# Reshaping a nanobody against SdhE

Our target is the FAD assembly factor SdhE from Dyella solisilvae.

Target sequence: MEVLRTRLRALFKGVDSGDAQAIEERRTPVLQEILLWEFGDDFRQDAQFAPMVDALDKMLDANEGFREHFSLLVRKLTQK

Starting nanobody, numbered sequentially along the chain: QVQLVESGGGLVQAGGSLRLSCAASRSNLRIVSMGWYRQAPGKQRELVADILLSIMTEYADSVKGRFTIARDNAKNTAYLQMNSLKPEDTAVYYCNALIFDGGLHDLWGQGTQVTVSS

Predicted complex (target, then binder):
């Protein structure tokens, strides 16, 4: 968990990670870091990594409730 | 092709505890979320608890503080610890999982009866 927090905070260096626009601008790299933490860093080399990121991105585009939960998750992980 | 194997239901007295388990039948799955829904006779199926990517949990208001969901990714298994059970918790509990396997797929278990006697 601490490794994930460190990696996500680095993506928000110099900006407010509670800001919705900042989160939206960084959605894809945030998803990638979460998936690598969940499934291991070697998942980056798996053929399903990019398709899975894309599928989750599309679900976030289509579902306002899921976007709200994603924003809450980002704030929780990047705040002290 | 992938099945959710459920266990842990049964009959218990009010104030008692049960632990439900839900395991995916195949290894090498990318599980996005796992959770439970429940349905009492004559009522709509309702969310009980869900865990997303081993990070974020959601609970129905009626079970907060009494139920705890946890996930073991090495076993593709989720656990629902149900404490301080009440007669109104009586229902069929259905495991649900969102998996990625060439796309996102929504899976459901067969259901497990939980009966809480007063």
């Amino acid at each position: 968990m601490e490794v994930l927090r460190t990696r996500l905070r680095a993506l928000f260096k110099g900006v407010d990670s509670g800001d919705a626009q900042a989160i939206e601008e960084r959605r894809t790299p945030v998803l990638q870091e979460i998936l690598l933490w969940e499934f291991g860093d070697d998942f980056r080399q798996d053929a399903q990594f990019a398709p899975m990121v894309d599928a989750l991105d599309k679900m976030l585009d289509a579902n306002e409730g899921f976007r709200e939960h994603f924003s809450l998750l980002v704030r929780k992980l990047t705040q002290k | 092709q992938v099945q959710l194997v459920e266990s842990g239901g049964g009959l218990v007295q009010a104030g008692g505890s049960l632990r439900l388990s839900c395991a995916a039948s195949r290894s090498n799955l990318r599980i996005v979320s796992m959770g439970w829904y429940r349905q009492a006779p004559g009522k709509q199926r309702e969310l009980v608890a869900d865990i997303l990517l081993s990070i974020m949990t959601e609970y129905a208001d009626s079970v907060k503080g009494r139920f705890t969901i946890a996930r073991d990714n090495a076993k593709n298994t989720a656990y629902l610890q149900m404490n301080s059970l009440k007669p109104e918790d009586t229902a069929v509990y259905y495991c649900n999982a969102l998996i990625f396997d060439g796309g996102l797929h929504d899976l459901w278990g067969q259901g497990t009866q939980v009966t809480v006697s007063s």

Every structure and binding effect we discuss comes from a prediction model, with no laboratory measurement behind it.

## S54G

We begin in the nanobody's CDR2 loop, where Ser54 hydrogen-bonds to the target's Glu38. Mutating it to glycine is predicted to improve binding, and this becomes our baseline. Glycine only grazes Glu38, but the binder's Lys75 now bonds to that residue's backbone, and its Glu58 to the target's His69. Removing the side chain may let the loop settle differently.

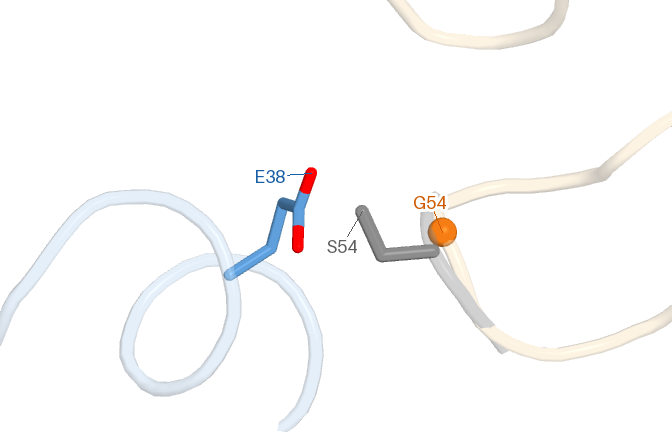
S54G beside the target's Glu38, with the old side chain gray, the new one orange and target residues blue. Here and below, any dashes link polar atoms that lie close in one sampled model; some don't hold up in repeat predictions, and the text doesn't count them.

## L98D and L104Y

In CDR3, Leu98 and Leu104 both rest against the target's Met59, and Leu104 also reaches its Ala55 and Leu56. The double mutation is far inferior by the score. Aspartate finds no lasting contact, and tyrosine only brushes Met59. This greasy patch probably tolerates charge or extra bulk poorly.

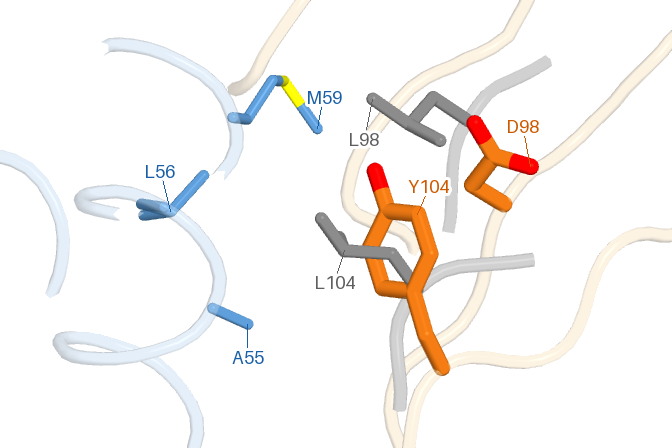
L98D and L104Y with the target's Ala55, Leu56 and Met59.

## L52R

Back in CDR2, Leu52 lies against the target's Phe66. With arginine here, the variant underperforms in silico. It trades that contact for a hydrogen bond to the target's His69, which may not repay bringing a charge to a hydrophobic surface.

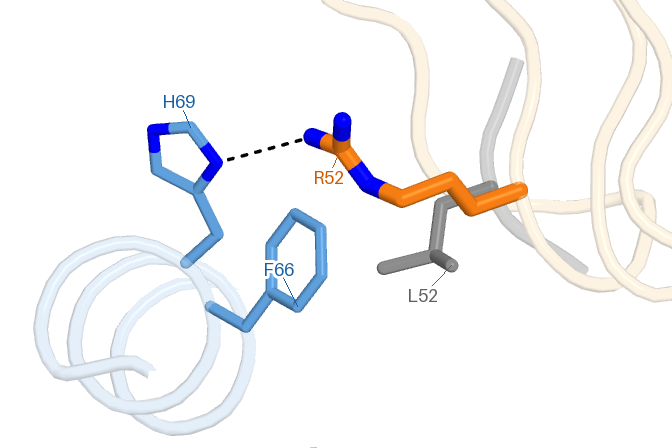
L52R near the target's Phe66 and His69.

## I55L and L104I

Now we swap isomers. The binder's Ile55 touches the target's Met1, Trp37 and Leu73, while its Leu104 covers Ala55, Leu56 and Met59. Predicted binding is essentially unchanged, and the baseline stays. Position 55 adds the target's Leu4, while position 104 keeps only Ala55, so gain and loss may cancel.

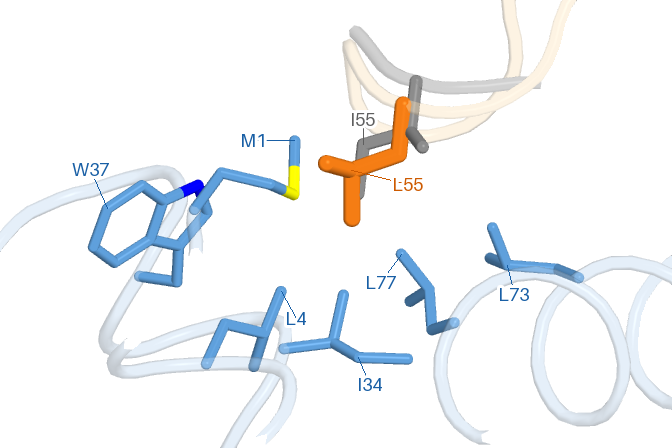
I55L among the target's Met1, Leu4, Trp37 and Leu73.

## F100P

Phe100, in CDR3, spreads across the target's Gln48, Pro51, Met52 and Ala55. Proline here is predicted to impair binding severely. It loses Pro51 and Ala55, likely because its small ring cannot span the patch, and it may also distort the loop.

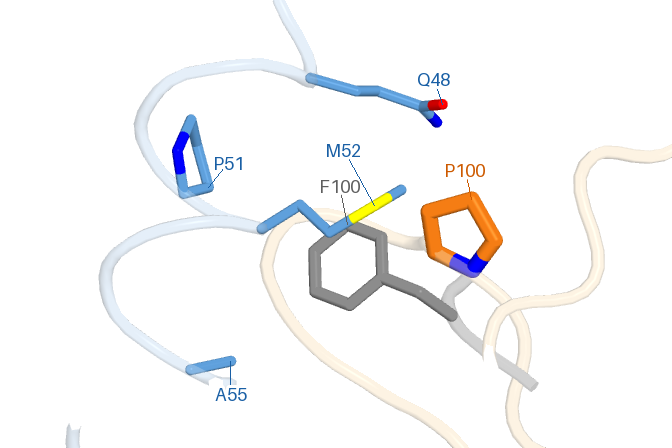
F100P against the target's Gln48, Pro51, Met52 and Ala55.

## L29I, I55F and F100W

Leu29, in CDR1, skims the target's Phe39, Ile55 sits against its Met1, Trp37 and Leu73, and Phe100 covers the Gln48 patch. This variant is inferior by the score. Both new aromatics keep the old contacts and add more, but Ile29 makes no stable contact and the binder's Glu58 leaves the target's His69. Added bulk may disturb the fit elsewhere.

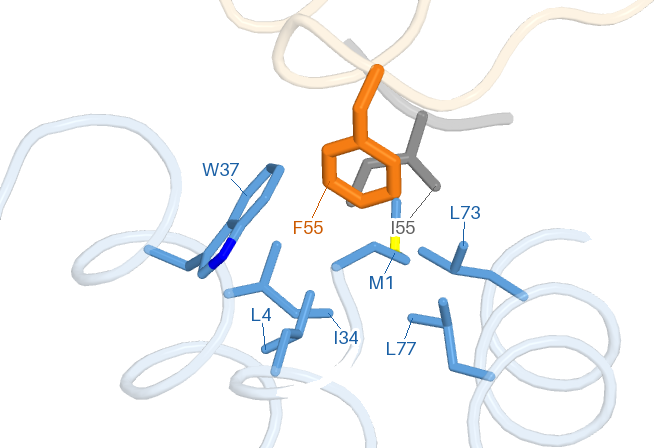
I55F among the target's Met1, Leu4, Trp37, Leu73 and Leu77.

## D50T and L98Q

The binder's Asp50 has no consistent partner, while its Leu98 leans on the target's Met59. Together, these mutations underperform in silico. Thr50 is equally unengaged, and Gln98 hardly reaches Met59. A polar group facing methionine is a plausible cause, though the pair isn't separated.

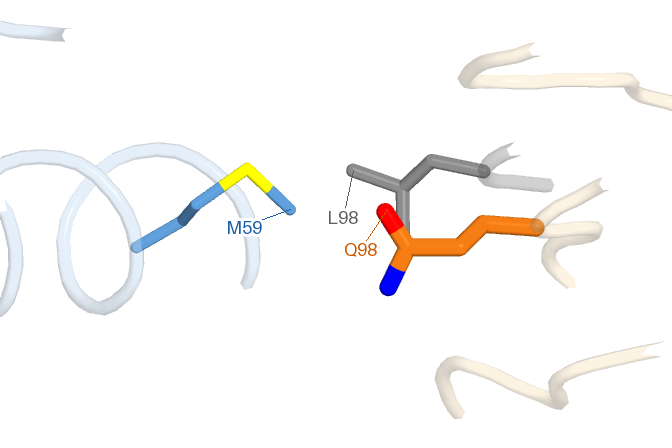
L98Q beside the target's Met59.

## G54S, T57I and D101K

Here Gly54, which grazes the target's Glu38, reverts to serine, and we change two binder residues with no regular contact, Thr57 and Asp101. The combination is predicted to impair binding. Serine regains its hydrogen bond, but the binder's Glu58 loses the target's His69, reversing the earlier exchange. Ile57 and Lys101 add little contact.

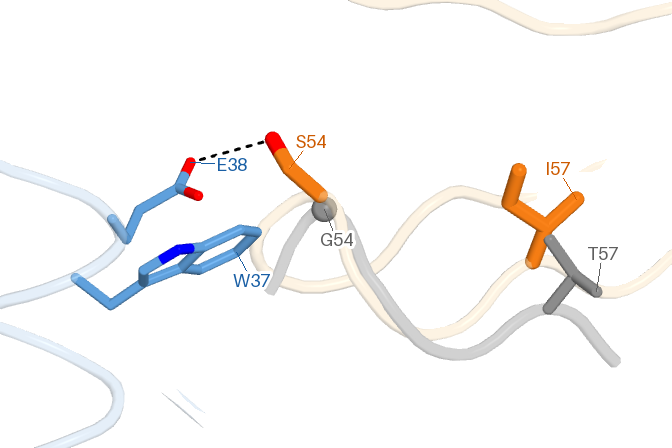
G54S and T57I with the target's Trp37 and Glu38.

## V32L, E58N and F100V

The binder's Val32 touches the target's Leu56, Glu58 bonds to its His69, and Phe100 covers its Gln48 patch. By the score, this variant is inferior. The nanobody shifts: Leu32 keeps its partner, Asn58 bonds to the target's Asn63 instead, and Val100 loses Pro51 and Ala55. Either lost anchor could be responsible.

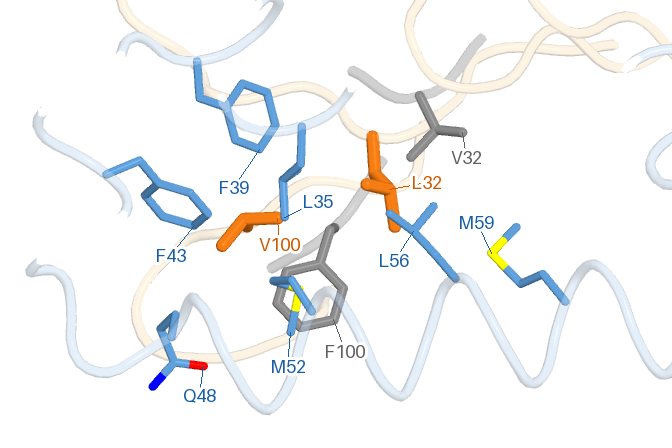
V32L and F100V near the target's Phe39, Gln48, Met52 and Leu56.

## F100L

What if Phe100, lying across the target's Gln48, Pro51, Met52 and Ala55, alone becomes leucine? The variant underperforms in silico. Leucine picks up the target's Phe43 but abandons Pro51 and Ala55, and the binder repositions. Hydrophobicity alone seems insufficient, and a broad, flat ring probably matters.

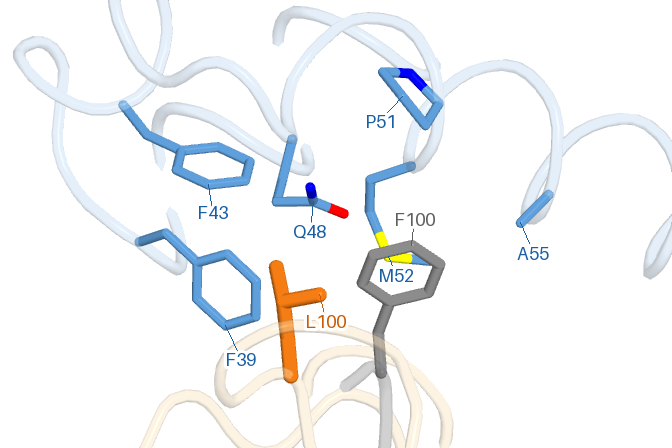
F100L among the target's Phe43, Gln48, Pro51, Met52 and Ala55.

## G54S, D101E and D106E

We again restore serine at Gly54, next to the target's Glu38, and lengthen two CDR3 aspartates that lack stable contacts. Binding is predicted to suffer. Neither glutamate engages, and once more serine bonds to Glu38 while the binder's Glu58 releases the target's His69. That repetition points toward serine as the cost.

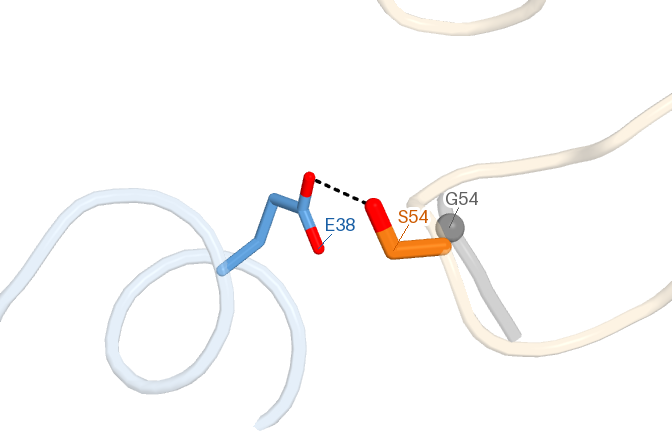
G54S beside the target's Glu38.

## L52I

We return to the binder's Leu52, against the target's Phe66. Isoleucine is comparable by the score, so we keep leucine. The new side chain holds no lasting contact, suggesting that the Phe66 contact is dispensable in this baseline.

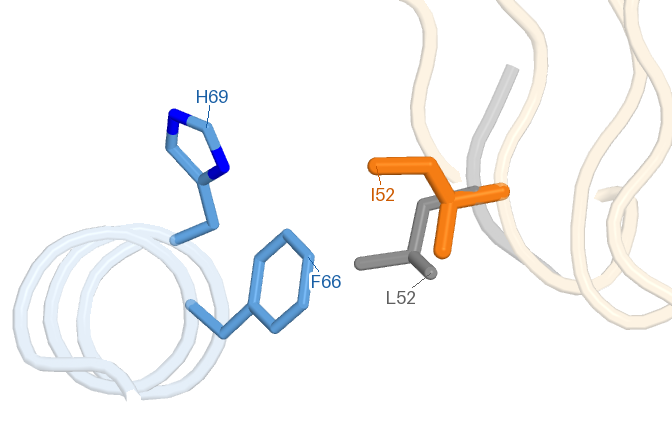
L52I near the target's Phe66 and His69.

## I55V, L98F and F100L

Three binder positions change: Ile55 by the target's Trp37, Leu98 on its Met59, and Phe100 over its Gln48 patch. The variant underperforms badly in silico. The binder moves, Val55 loses the target's Met1, and Phe98 finds no partner. F100L was unfavorable alone, and the other mutations probably compound it.

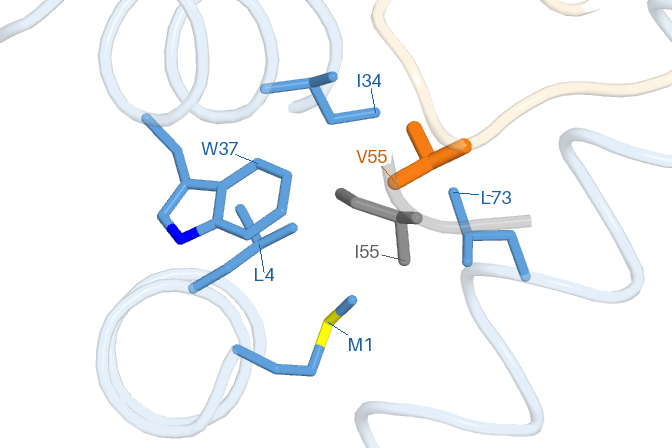
I55V near the target's Met1, Trp37 and Leu73.

## L29F, L53H and F100L

The binder's Leu29 skims the target's Phe39, Leu53 meets its Ile34, and Phe100 spans Gln48 to Ala55. These mutations are predicted to impair binding greatly. The model cannot place the nanobody reliably, so we have no contacts to explain the drop.

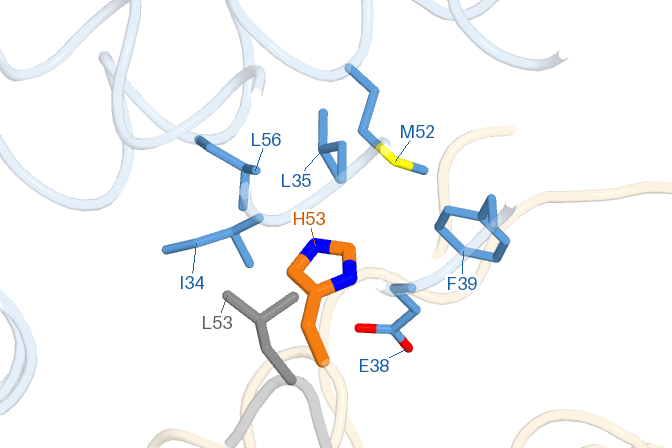
L53H with the target's Ile34, Leu35, Glu38 and Phe39.

## R30Y, F100Y and D101N

Arg30, in CDR1, lies along the target's Phe39, Phe43 and Met52 and forms a salt bridge with its Asp46. We mutate it together with Phe100, on the Gln48 patch, and the unengaged Asp101. This variant outperforms the baseline in silico and replaces it.

Tyr30 keeps the packing, adds the target's Gln48 and hydrogen-bonds to Asp46. Tyr100 preserves phenylalanine's contacts, while Asn101 just brushes Gln48. Rings with polar tips plausibly suit a hydrophobic patch with a polar rim, though we cannot credit any single mutation.

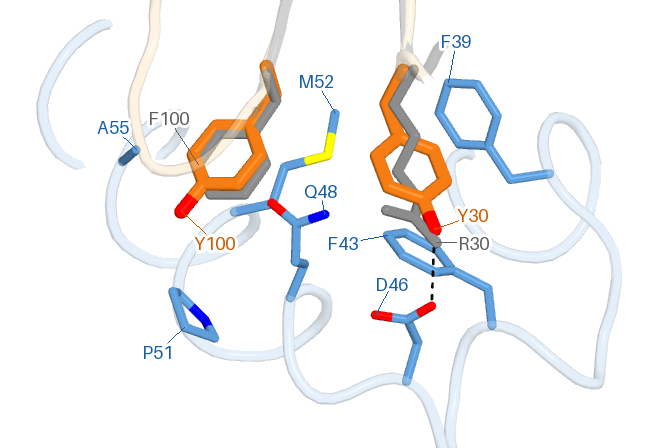
R30Y and F100Y with the target's Phe39, Phe43, Asp46, Gln48 and Met52.

## L53D and I55L

In CDR2, Leu53 touches the target's Ile34, and Ile55 now contacts its Met1, Leu73 and Leu77. This pair is markedly inferior by the score. Asp53 lands near the target's Glu38, the binder shifts, and Leu55 loses both target leucines. Since I55L appeared in a neutral variant earlier, repulsion between the acids is the likelier cause.

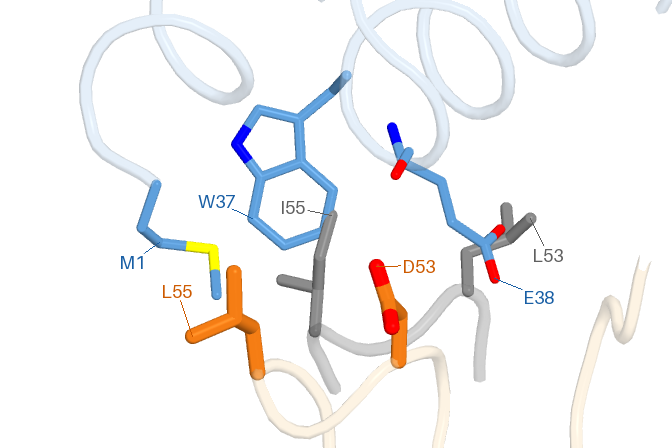
L53D and I55L near the target's Met1, Trp37 and Glu38, with the old binder overlaid on the new pose.

## M56Y and E58R

The binder's Met56 rests on the target's Leu72 and Leu73, and its Glu58 bonds to the target's His69. Mutating both is predicted to improve binding, giving us a new baseline. Tyr56 keeps both leucines and adds the target's His69 and Lys76, while Arg58 maintains the hydrogen bond. Wider coverage of this helix may explain the gain, although either mutation could contribute.

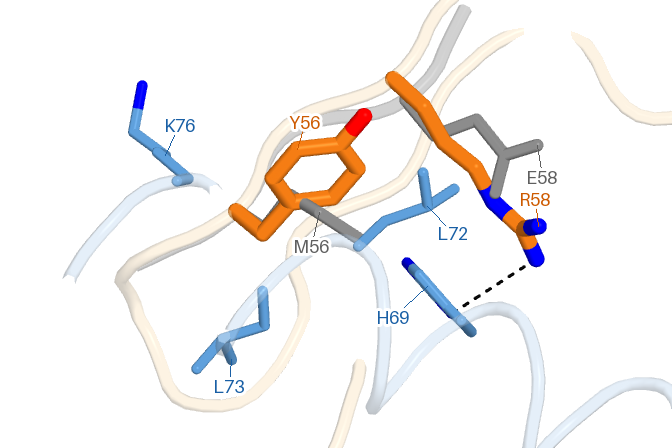
M56Y and E58R along the target's His69, Leu72, Leu73 and Lys76.

## L52P

The binder's Leu52 now touches the target's Phe66, His69 and Leu73. With proline, the variant underperforms sharply in silico. Only the His69 contact survives at this position, and the binder's Lys75 loses its bonds to the target's Glu38. Given that isoleucine was tolerated earlier, backbone strain may matter alongside the lost packing.

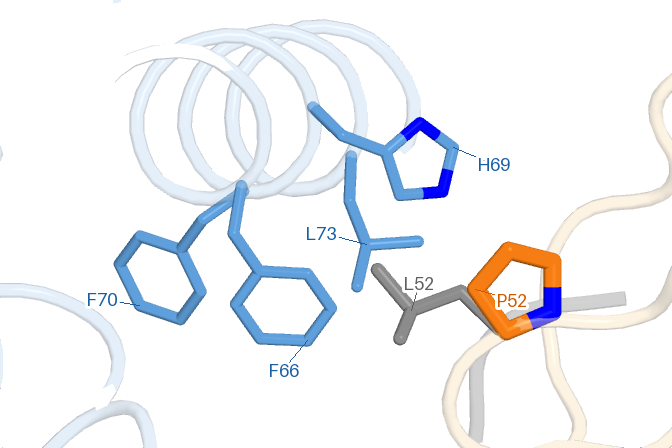
L52P beside the target's Phe66, His69, Phe70 and Leu73.

## What SdhE wants from a binder

Our best design carries S54G, R30Y, F100Y, D101N, M56Y and E58R. It is far superior to the starting nanobody by the score, and its interface is predicted with confidence.

Final sequence: QVQLVESGGGLVQAGGSLRLSCAASRSNLYIVSMGWYRQAPGKQRELVADILLGIYTRYADSVKGRFTIARDNAKNTAYLQMNSLKPEDTAVYYCNALIYNGGLHDLWGQGTQVTVSS

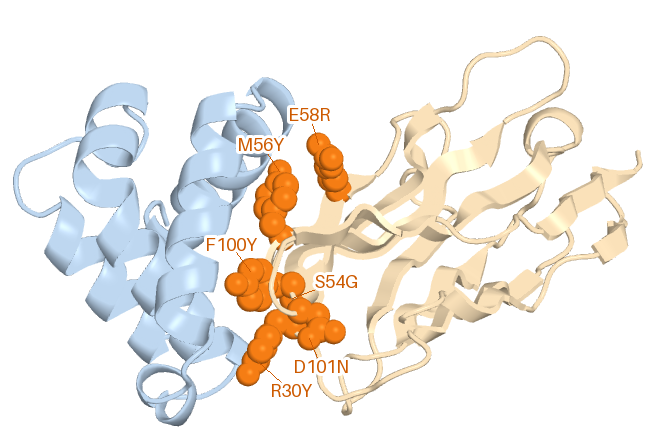
The final complex, with the target pale blue, the binder pale orange and side chains that differ from the start as orange spheres.

The predictions favor tyrosines at binder positions 30 and 100, covering the target's surface from Phe39 to Ala55, with an aromatic ring at 100 especially well supported. They favor leucines at 98 and 104 against the target's Met59, and Val32 against its Leu56 and Phe66.

In CDR2, the preferred pattern is aliphatic side chains at 52, 53 and 55, glycine at 54, and Tyr56 with Arg58 along the target's His69 helix. The framework's Arg71 and Lys75 supply positive charge opposite the target's Glu38.

The predictions argue against proline at binder positions 52 and 100, arginine at 52, serine at 54 and aliphatic replacements at 100. Less directly, since these mutations came in combinations, they also discourage polar residues facing the target's Met59 and an acid beside its Glu38.